Nanobody substitutions against CutA from a Bacteroidota bacterium

The target is the divalent-cation tolerance protein CutA from a Bacteroidota bacterium, possibly a single domain of it.

Target sequence: MVETPDFALIYITCPNEEEAVRIARLVLERRLAACANIVPRVRSLYWWKGQLQDEGESLLFLKAPYSYYEEVEKLVRTHHPYQVPAIVRLPLTAGLEEYFRWIAAETSFDY

The binder is a 117-residue nanobody, numbered sequentially along its chain rather than by an antibody scheme.

Starting sequence: QVQLQESGGGLVEAGGSLRLSCLGSGLFSSILNFGWFRQAPGKEREFVASINRKGSYTNYADSVKGRFTISRDNAKNTVYLQMSSLKPEDTAVYYCAGRDSDGDQVWGQGTQVTVSS

Structure prediction before any mutation:
Amino acid sequence: MVETPDFALIYITCPNEEEAVRIARLVLERRLAACANIVPRVRSLYWWKGQLQDEGESLLFLKAPYSYYEEVEKLVRTHHPYQVPAIVRLPLTAGLEEYFRWIAAETSFDY
Amino acid sequence: QVQLQESGGGLVEAGGSLRLSCLGSGLFSSILNFGWFRQAPGKEREFVASINRKGSYTNYADSVKGRFTISRDNAKNTVYLQMSSLKPEDTAVYYCAGRDSDGDQVWGQGTQVTVSS
């Protein structure tokens, strides 16, 4: 079977950039992720009560150990302004080894 | 919630080997990664080795690379430090530590390793 990857990209939608930064800081400060990238403005189309909505949002991408997803999800849900935010884990099946080692180091012990 | 207890320390001659164990009780799975640290008399505690949750990434202090190996056995809730080619400079109290999802560290009580020349 396919091996579980060691690292993941965690995708989160946020209402705006300020909230994306706030949530990113919470995750990074706990060393649950090594890096956060923020796309400040995206256009979100989605179904609501039978109608297609069209709203502006921000995207937050976290580079993290694959196995930290549940802990990240719990933290984000506690502090996220949405009741049901989009929070998903995308496996990283390949990447620059030095980059992966950096993610591992930054999410390890902080002395 | 989680308690760590080291064992396996003792007196060993230079060039010898010793295996430290760190047994976790409570919610062992709640600890994201583990490490070994050591403290010699009159010195600050220093990093020795670390291992990620899956066991696929390890890191070592330069002073122990090639001589020490960290590993884990999740079925036994135990983290190990295999020490070989021991030197008197390795004499210290060795601590097992883990980090939880809040970023808080959990520490054992330490086990004494003494390497005689």

The site on the target combines helical positions (including R30, Y68, E71, A104 and T107), strand positions F7 and P65, and loop positions (including D6, R31, S108, F109 and Y111). All structures and binding effects described here are predicted by computation, not measured in a laboratory. Each mutant is compared with the parent sequence, meaning the best design up to that point. The starting nanobody cannot be placed reliably on the target, so its residues have no assigned contacts.

Mutant 1. A97→L enlarges a CDR3 side chain with no known partner. Predicted binding is unchanged. The nanobody still lacks a dependable position, and the parent sequence stays.

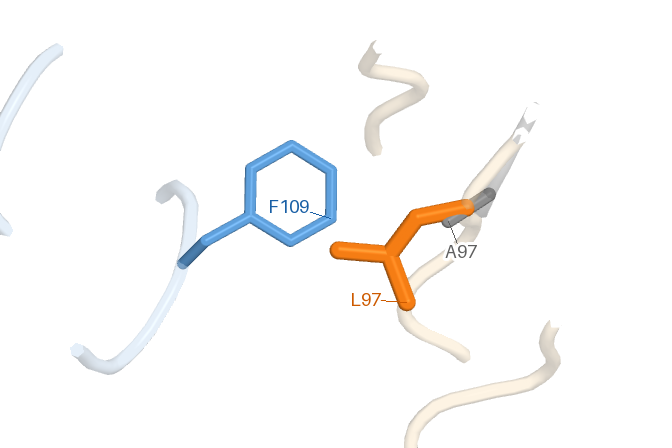
A97→L near target F109, with the old side chain in gray, the new one in orange and target residues in blue. Throughout, dashed lines are the polar contacts of just the one model drawn; the text counts only contacts that most of the models share.

Mutant 2. F34→L in CDR1 accompanies G98→S and S101→D in CDR3, all at positions without assigned contacts. Together they are predicted to be tolerated, with no gain. The placement remains uncertain, and none is kept.

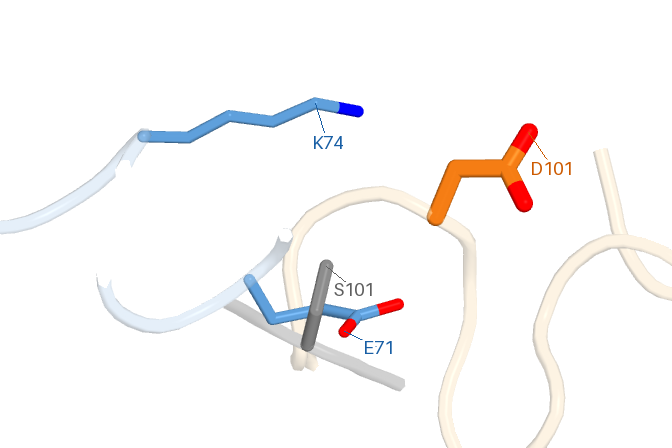
S101→D near target E71 and K74, with the old binder laid onto the new pose.

Mutant 3. K54→N removes a positive charge from CDR2, where the lysine has no established partner. The mutant ranks about level with the parent sequence. No reliable complex emerges, and the lysine stays.

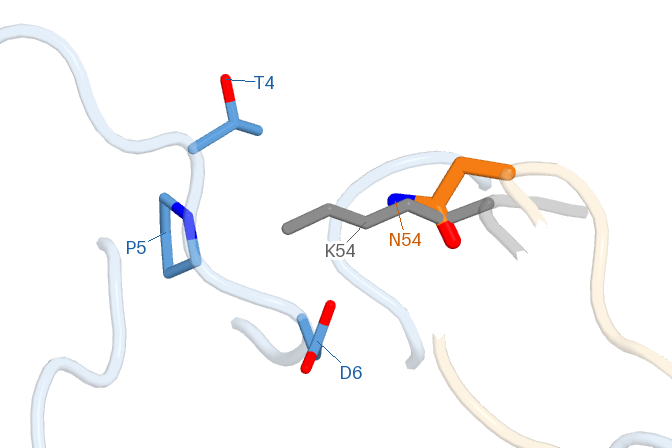
K54→N with target T4, P5 and D6.

Mutant 4. K54→R keeps the charge at the same position but spreads it over a guanidinium group. Again, predicted binding is unchanged and the placement unresolved. Neither substitution gives a reason to replace K54.

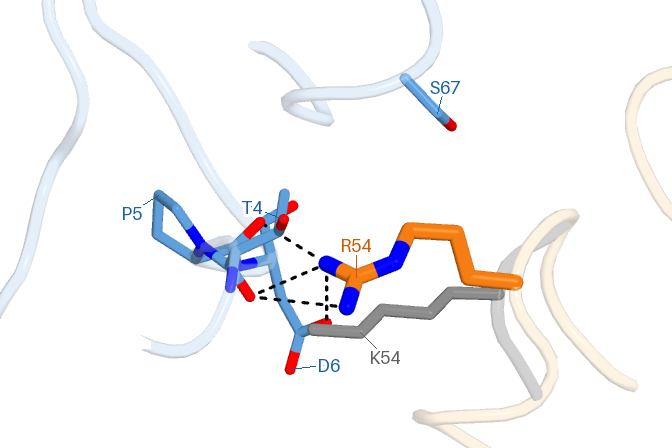
K54→R with target T4, P5, D6 and S67.

Mutant 5. S50→F puts an aromatic ring in place of a small CDR2 hydroxyl of unknown role. This mutant ranks worse and is dropped. The ring may be too bulky, but there is no trustworthy complex in which to check.

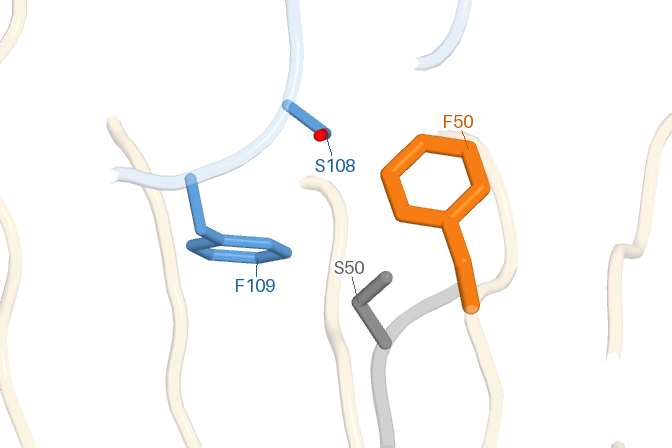
S50→F with target S108 and F109.

Mutant 6. N33→R gives CDR1 a long, charged side chain where the asparagine has no assigned contact. The substitution is predicted to be damaging, so N33 stays. Size or charge could be responsible; the uncertain placement cannot distinguish them.

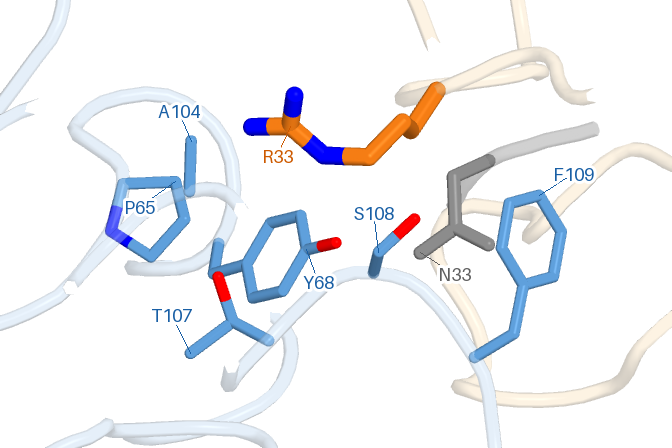
N33→R with target P65, Y68, A104 and T107 to F109.

Mutant 7. Y57→V trades a CDR2 aromatic ring, whose partners are undefined, for a short branched side chain. The mutant is predicted to bind more weakly and is set aside. Lost aromatic surface is a possible cause, though no contacts are available to support it.

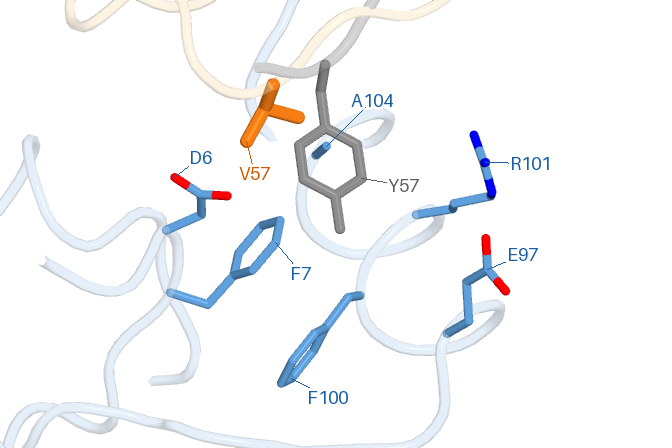
Y57→V with target D6, F7, F100, R101 and A104.

Mutant 8. R99→K exchanges one positive side chain for another in CDR3, where the arginine has no assigned partner. Predicted binding is improved, and this becomes the parent sequence. The nanobody now has a credible position: its K99 hydrogen-bonds to the backbone of target R30 and lies against target R31, Y68 and T107. Lysine suits such a spot, offering a hydrocarbon stem for packing and an amine for a backbone carbonyl. The contacts do not explain why arginine does less well here.

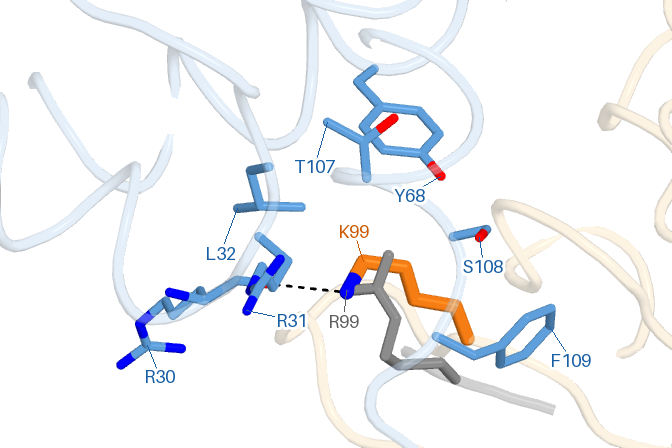
R99→K with target R30, R31, Y68 and T107 to F109.

Mutant 9. N33→A shortens a CDR1 residue that rests against target S108. The modelled interface improves, and the alanine is carried forward. A33 touches both S108 and F109 of the target. Binder S50 also reaches F109, binder K54 forms a salt bridge with target D6, and binder Y57 hydrogen-bonds to target E97. In exchange, binder F37 leaves target Y111, and binder N52 and N59 lose hydrogen bonds to target D6 and R101, respectively. A small side chain probably lets this loop of the target settle closer, which would also fit the result with arginine.

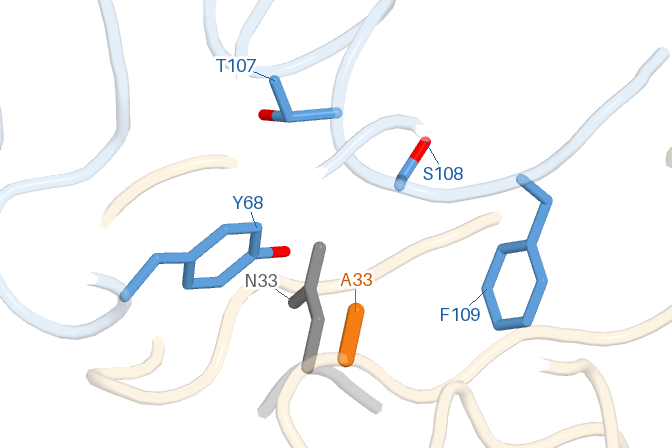
N33→A with target Y68, T107, S108 and F109.

Mutant 10. S50→A in CDR2 is combined with A97→E and S101→D in CDR3. In the parent sequence, S50 and A97 both contact target F109, while S101 grazes target E71. The mutant ranks far worse and is discarded. It can no longer be placed reliably. A carboxylate beside the F109 ring and another near acidic E71 are plausible liabilities, but no single substitution can be blamed.

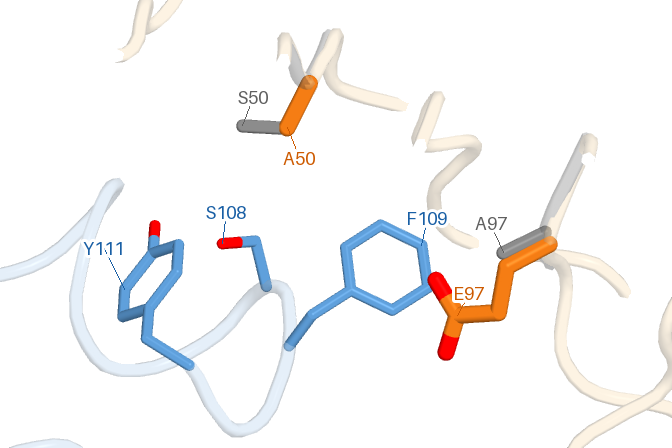
S50→A and A97→E near target S108, F109 and Y111, with the mutant laid onto the earlier design's pose.

Mutant 11. N52→F in CDR2 comes with D102→Y and G103→N in CDR3. Beforehand, N52 has no consistent partner, D102 makes a backbone hydrogen bond to target R30, and G103 only brushes target R30 and L32. The combination is predicted to be advantageous, and all three enter the parent sequence. F52 sits against target P65, Y68 and A104, Y102 against R30, and N103 against R30 and R31. Binder K54 meets target S67, and binder S56 and Y57 gain backbone hydrogen bonds to target D6. Binder S50 leaves F109, and binder R53 loses its hydrogen bond to target S67 and salt bridge with E71. Covering a largely nonpolar patch and the arginine side chains may outweigh these losses, although the credit belongs to the group.

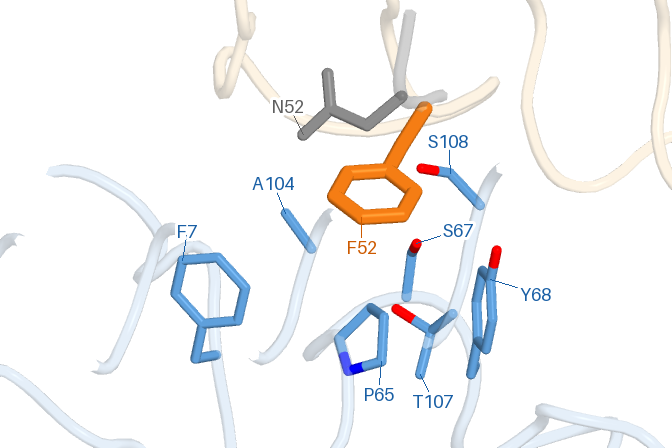
N52→F with target F7, P65, Y68 and A104.

Mutant 12. Q105→K adds a positive charge at a CDR3 position that touches target F109. The mutant is predicted to bind more tightly and becomes the parent sequence. K105 keeps the F109 contact, and binder F52 now also reaches target F7. Lysine may lie more favorably along the aromatic ring, or a small shift of the nanobody may seat F52 better.

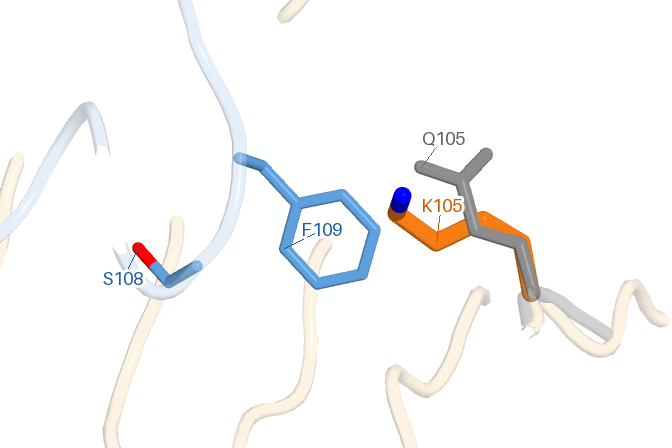
Q105→K with target S108 and F109.

Mutant 13. G35→F adds a ring at a CDR1 position where glycine makes only marginal contact with target F109. The modelled interface deteriorates sharply, and the glycine stays. F35 contacts target S108 and F109, but binder A33 loses S108. The ring probably takes up room that the target loop needs, so an added contact need not mean a better fit.

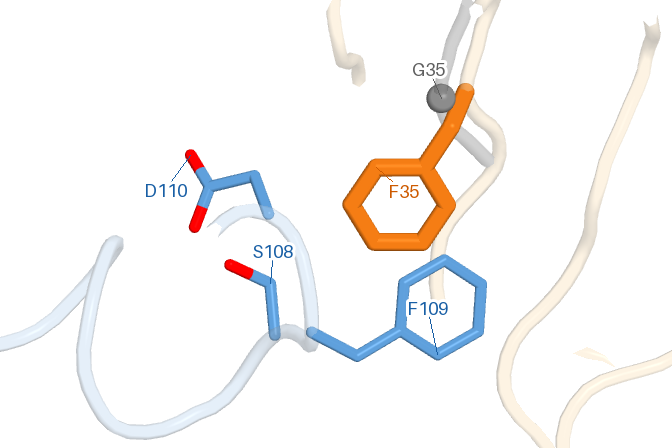
G35→F with target S108, F109 and D110.

Mutant 14. A33→L and G35→S in CDR1 are joined by K99→Q in CDR3. In the parent sequence, A33 touches target S108 and G35 skims F109, while K99 hydrogen-bonds to the target's R30 backbone and lies against R31 and T107 to F109. Predicted binding is greatly reduced, and none is retained. L33 still meets S108, and S35 hydrogen-bonds to target D110. Q99 bonds to the backbone of T107 and F109 and touches S108 and F109, but gives up R30 and R31. Crowding in CDR1 and loss of the R30 link could each contribute.

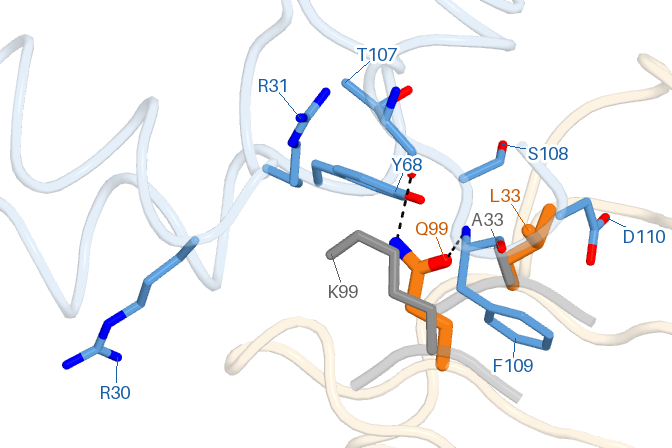
K99→Q and A33→L with target R30, R31 and T107 to D110.

Mutant 15. K99→R restores the original residue where lysine bridges target R30 and R31 to the T107 to F109 stretch. The substitution is predicted to be tolerated, without benefit, so lysine remains. R99 hydrogen-bonds to the backbone of target R30, R31 and T107 and contacts R31, S108 and F109, while binder F52 loses target F7. Either long, positive residue seems to serve here, suggesting that lysine's earlier advantage depends on the surrounding sequence.

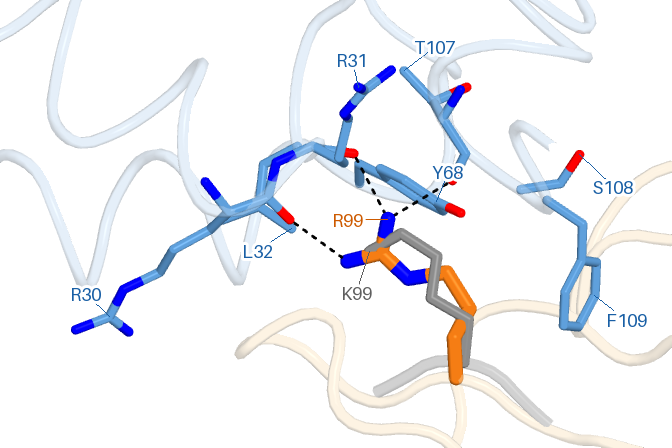
K99→R with target R30, R31, Y68 and T107 to F109.

Mutant 16. G55→P and Y57→H in CDR2 are paired with A97→P in CDR3. G55 starts at the fringe of target D6, and A97 against target F109. Y57 makes a backbone hydrogen bond to D6 and covers target D6, F7 and A104. The set is predicted to be severely damaging and is not kept. P55 touches D6, P97 keeps F109, and H57 hydrogen-bonds to D6 and touches F7 but not A104. Binder F52 loses F7 and binder S56 loses its D6 bond. New contacts from binder S50 to F109 and K54 to target S67 do not compensate, nor does separating binder K65 from like-charged target R101. The prolines may strain the backbone, and the smaller ring may cover too little, but their effects are inseparable.

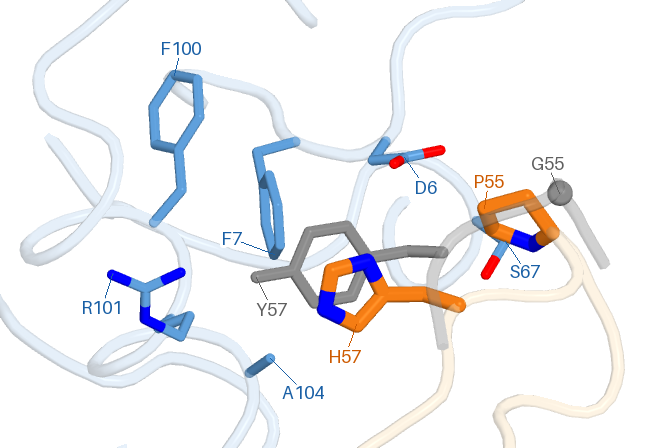
Y57→H and G55→P with target D6, F7, S67 and A104.

Mutant 17. G35→L places an aliphatic side chain where glycine just reaches target F109. The mutant ranks worse, leaving the parent sequence in place. L35 contacts F109, but binder A97 and K99 both lose it, even as binder N103 gains a hydrogen bond and K105 a salt bridge to target D110. As with phenylalanine, added bulk appears to displace the target loop from its other partners.

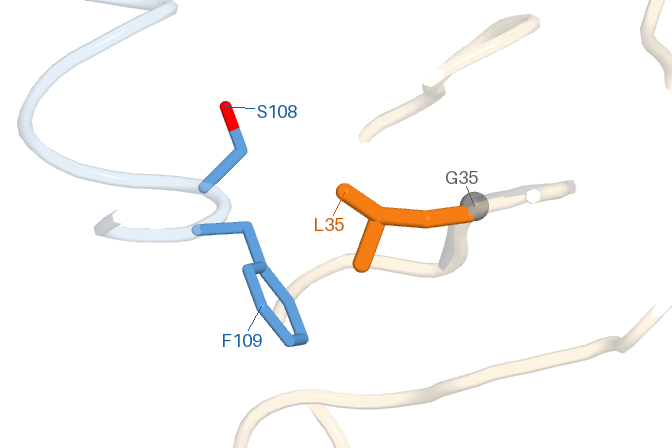
G35→L with target S108 and F109.

Mutant 18. F52→V shrinks the CDR2 residue that spans target F7, P65, Y68 and A104. Predicted binding is reduced, and phenylalanine stays. V52 keeps P65, Y68 and A104 but falls short of F7, and binder Y57 loses its backbone bond to target D6. Binder L32 and R53 gain hydrogen bonds to target Y68 and S67, respectively, and binder K65 moves away from target R101, yet this is not enough. The larger ring probably fills the patch better.

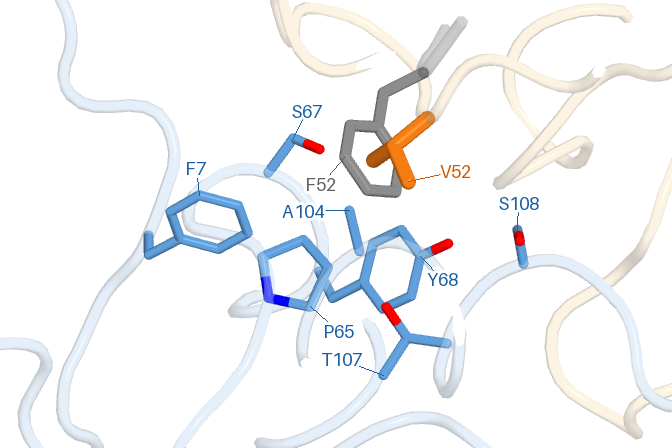
F52→V with target F7, P65, Y68 and A104.

The best design is mutant 12, carrying N33→A, N52→F, R99→K, D102→Y, G103→N and Q105→K. It ranks far better than the start, although its predicted interface is only moderately confident.

Final sequence: QVQLQESGGGLVEAGGSLRLSCLGSGLFSSILAFGWFRQAPGKEREFVASIFRKGSYTNYADSVKGRFTISRDNAKNTVYLQMSSLKPEDTAVYYCAGKDSYNDKVWGQGTQVTVSS

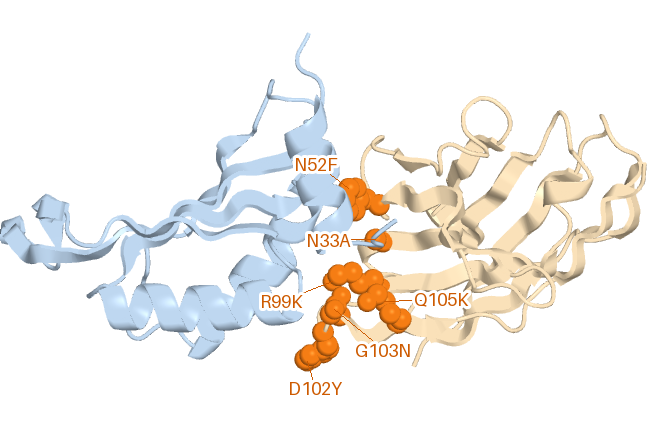
The final complex, with the target pale blue, the binder pale orange and side chains that differ from the start as orange spheres.

The predictions favor a binder that makes room for target S108 and F109. Binder F37, F47, A97, K99 and K105 surround the F109 ring, with F47 also reaching target Y111. Small residues suit binder positions 33 and 35, and lysine does better than glutamine at 105. Position 99 appears to need a long, positive side chain that reaches the target's R30 backbone, with binder Y102 and N103 alongside on target R30 and R31, though these two were never tested separately.

In CDR2, the predictions favor aromatic residues: F52 over target F7, P65, Y68 and A104, and Y57 over D6, F7 and A104, supported by backbone hydrogen bonds from binder S56 and Y57 to D6. Binder L32 rests on target Y68 and E71, and binder S101 hydrogen-bonds to E71. Binder K65 remains close to target R101, a possible repulsion that no substitution tests directly.

The predictions disfavor bulk at binder positions 33, 35 and 50, and valine in place of either CDR2 ring. Acidic residues at 97 and 101 and prolines at 55 and 97 also call for caution, although the evidence against them comes only from combined substitutions.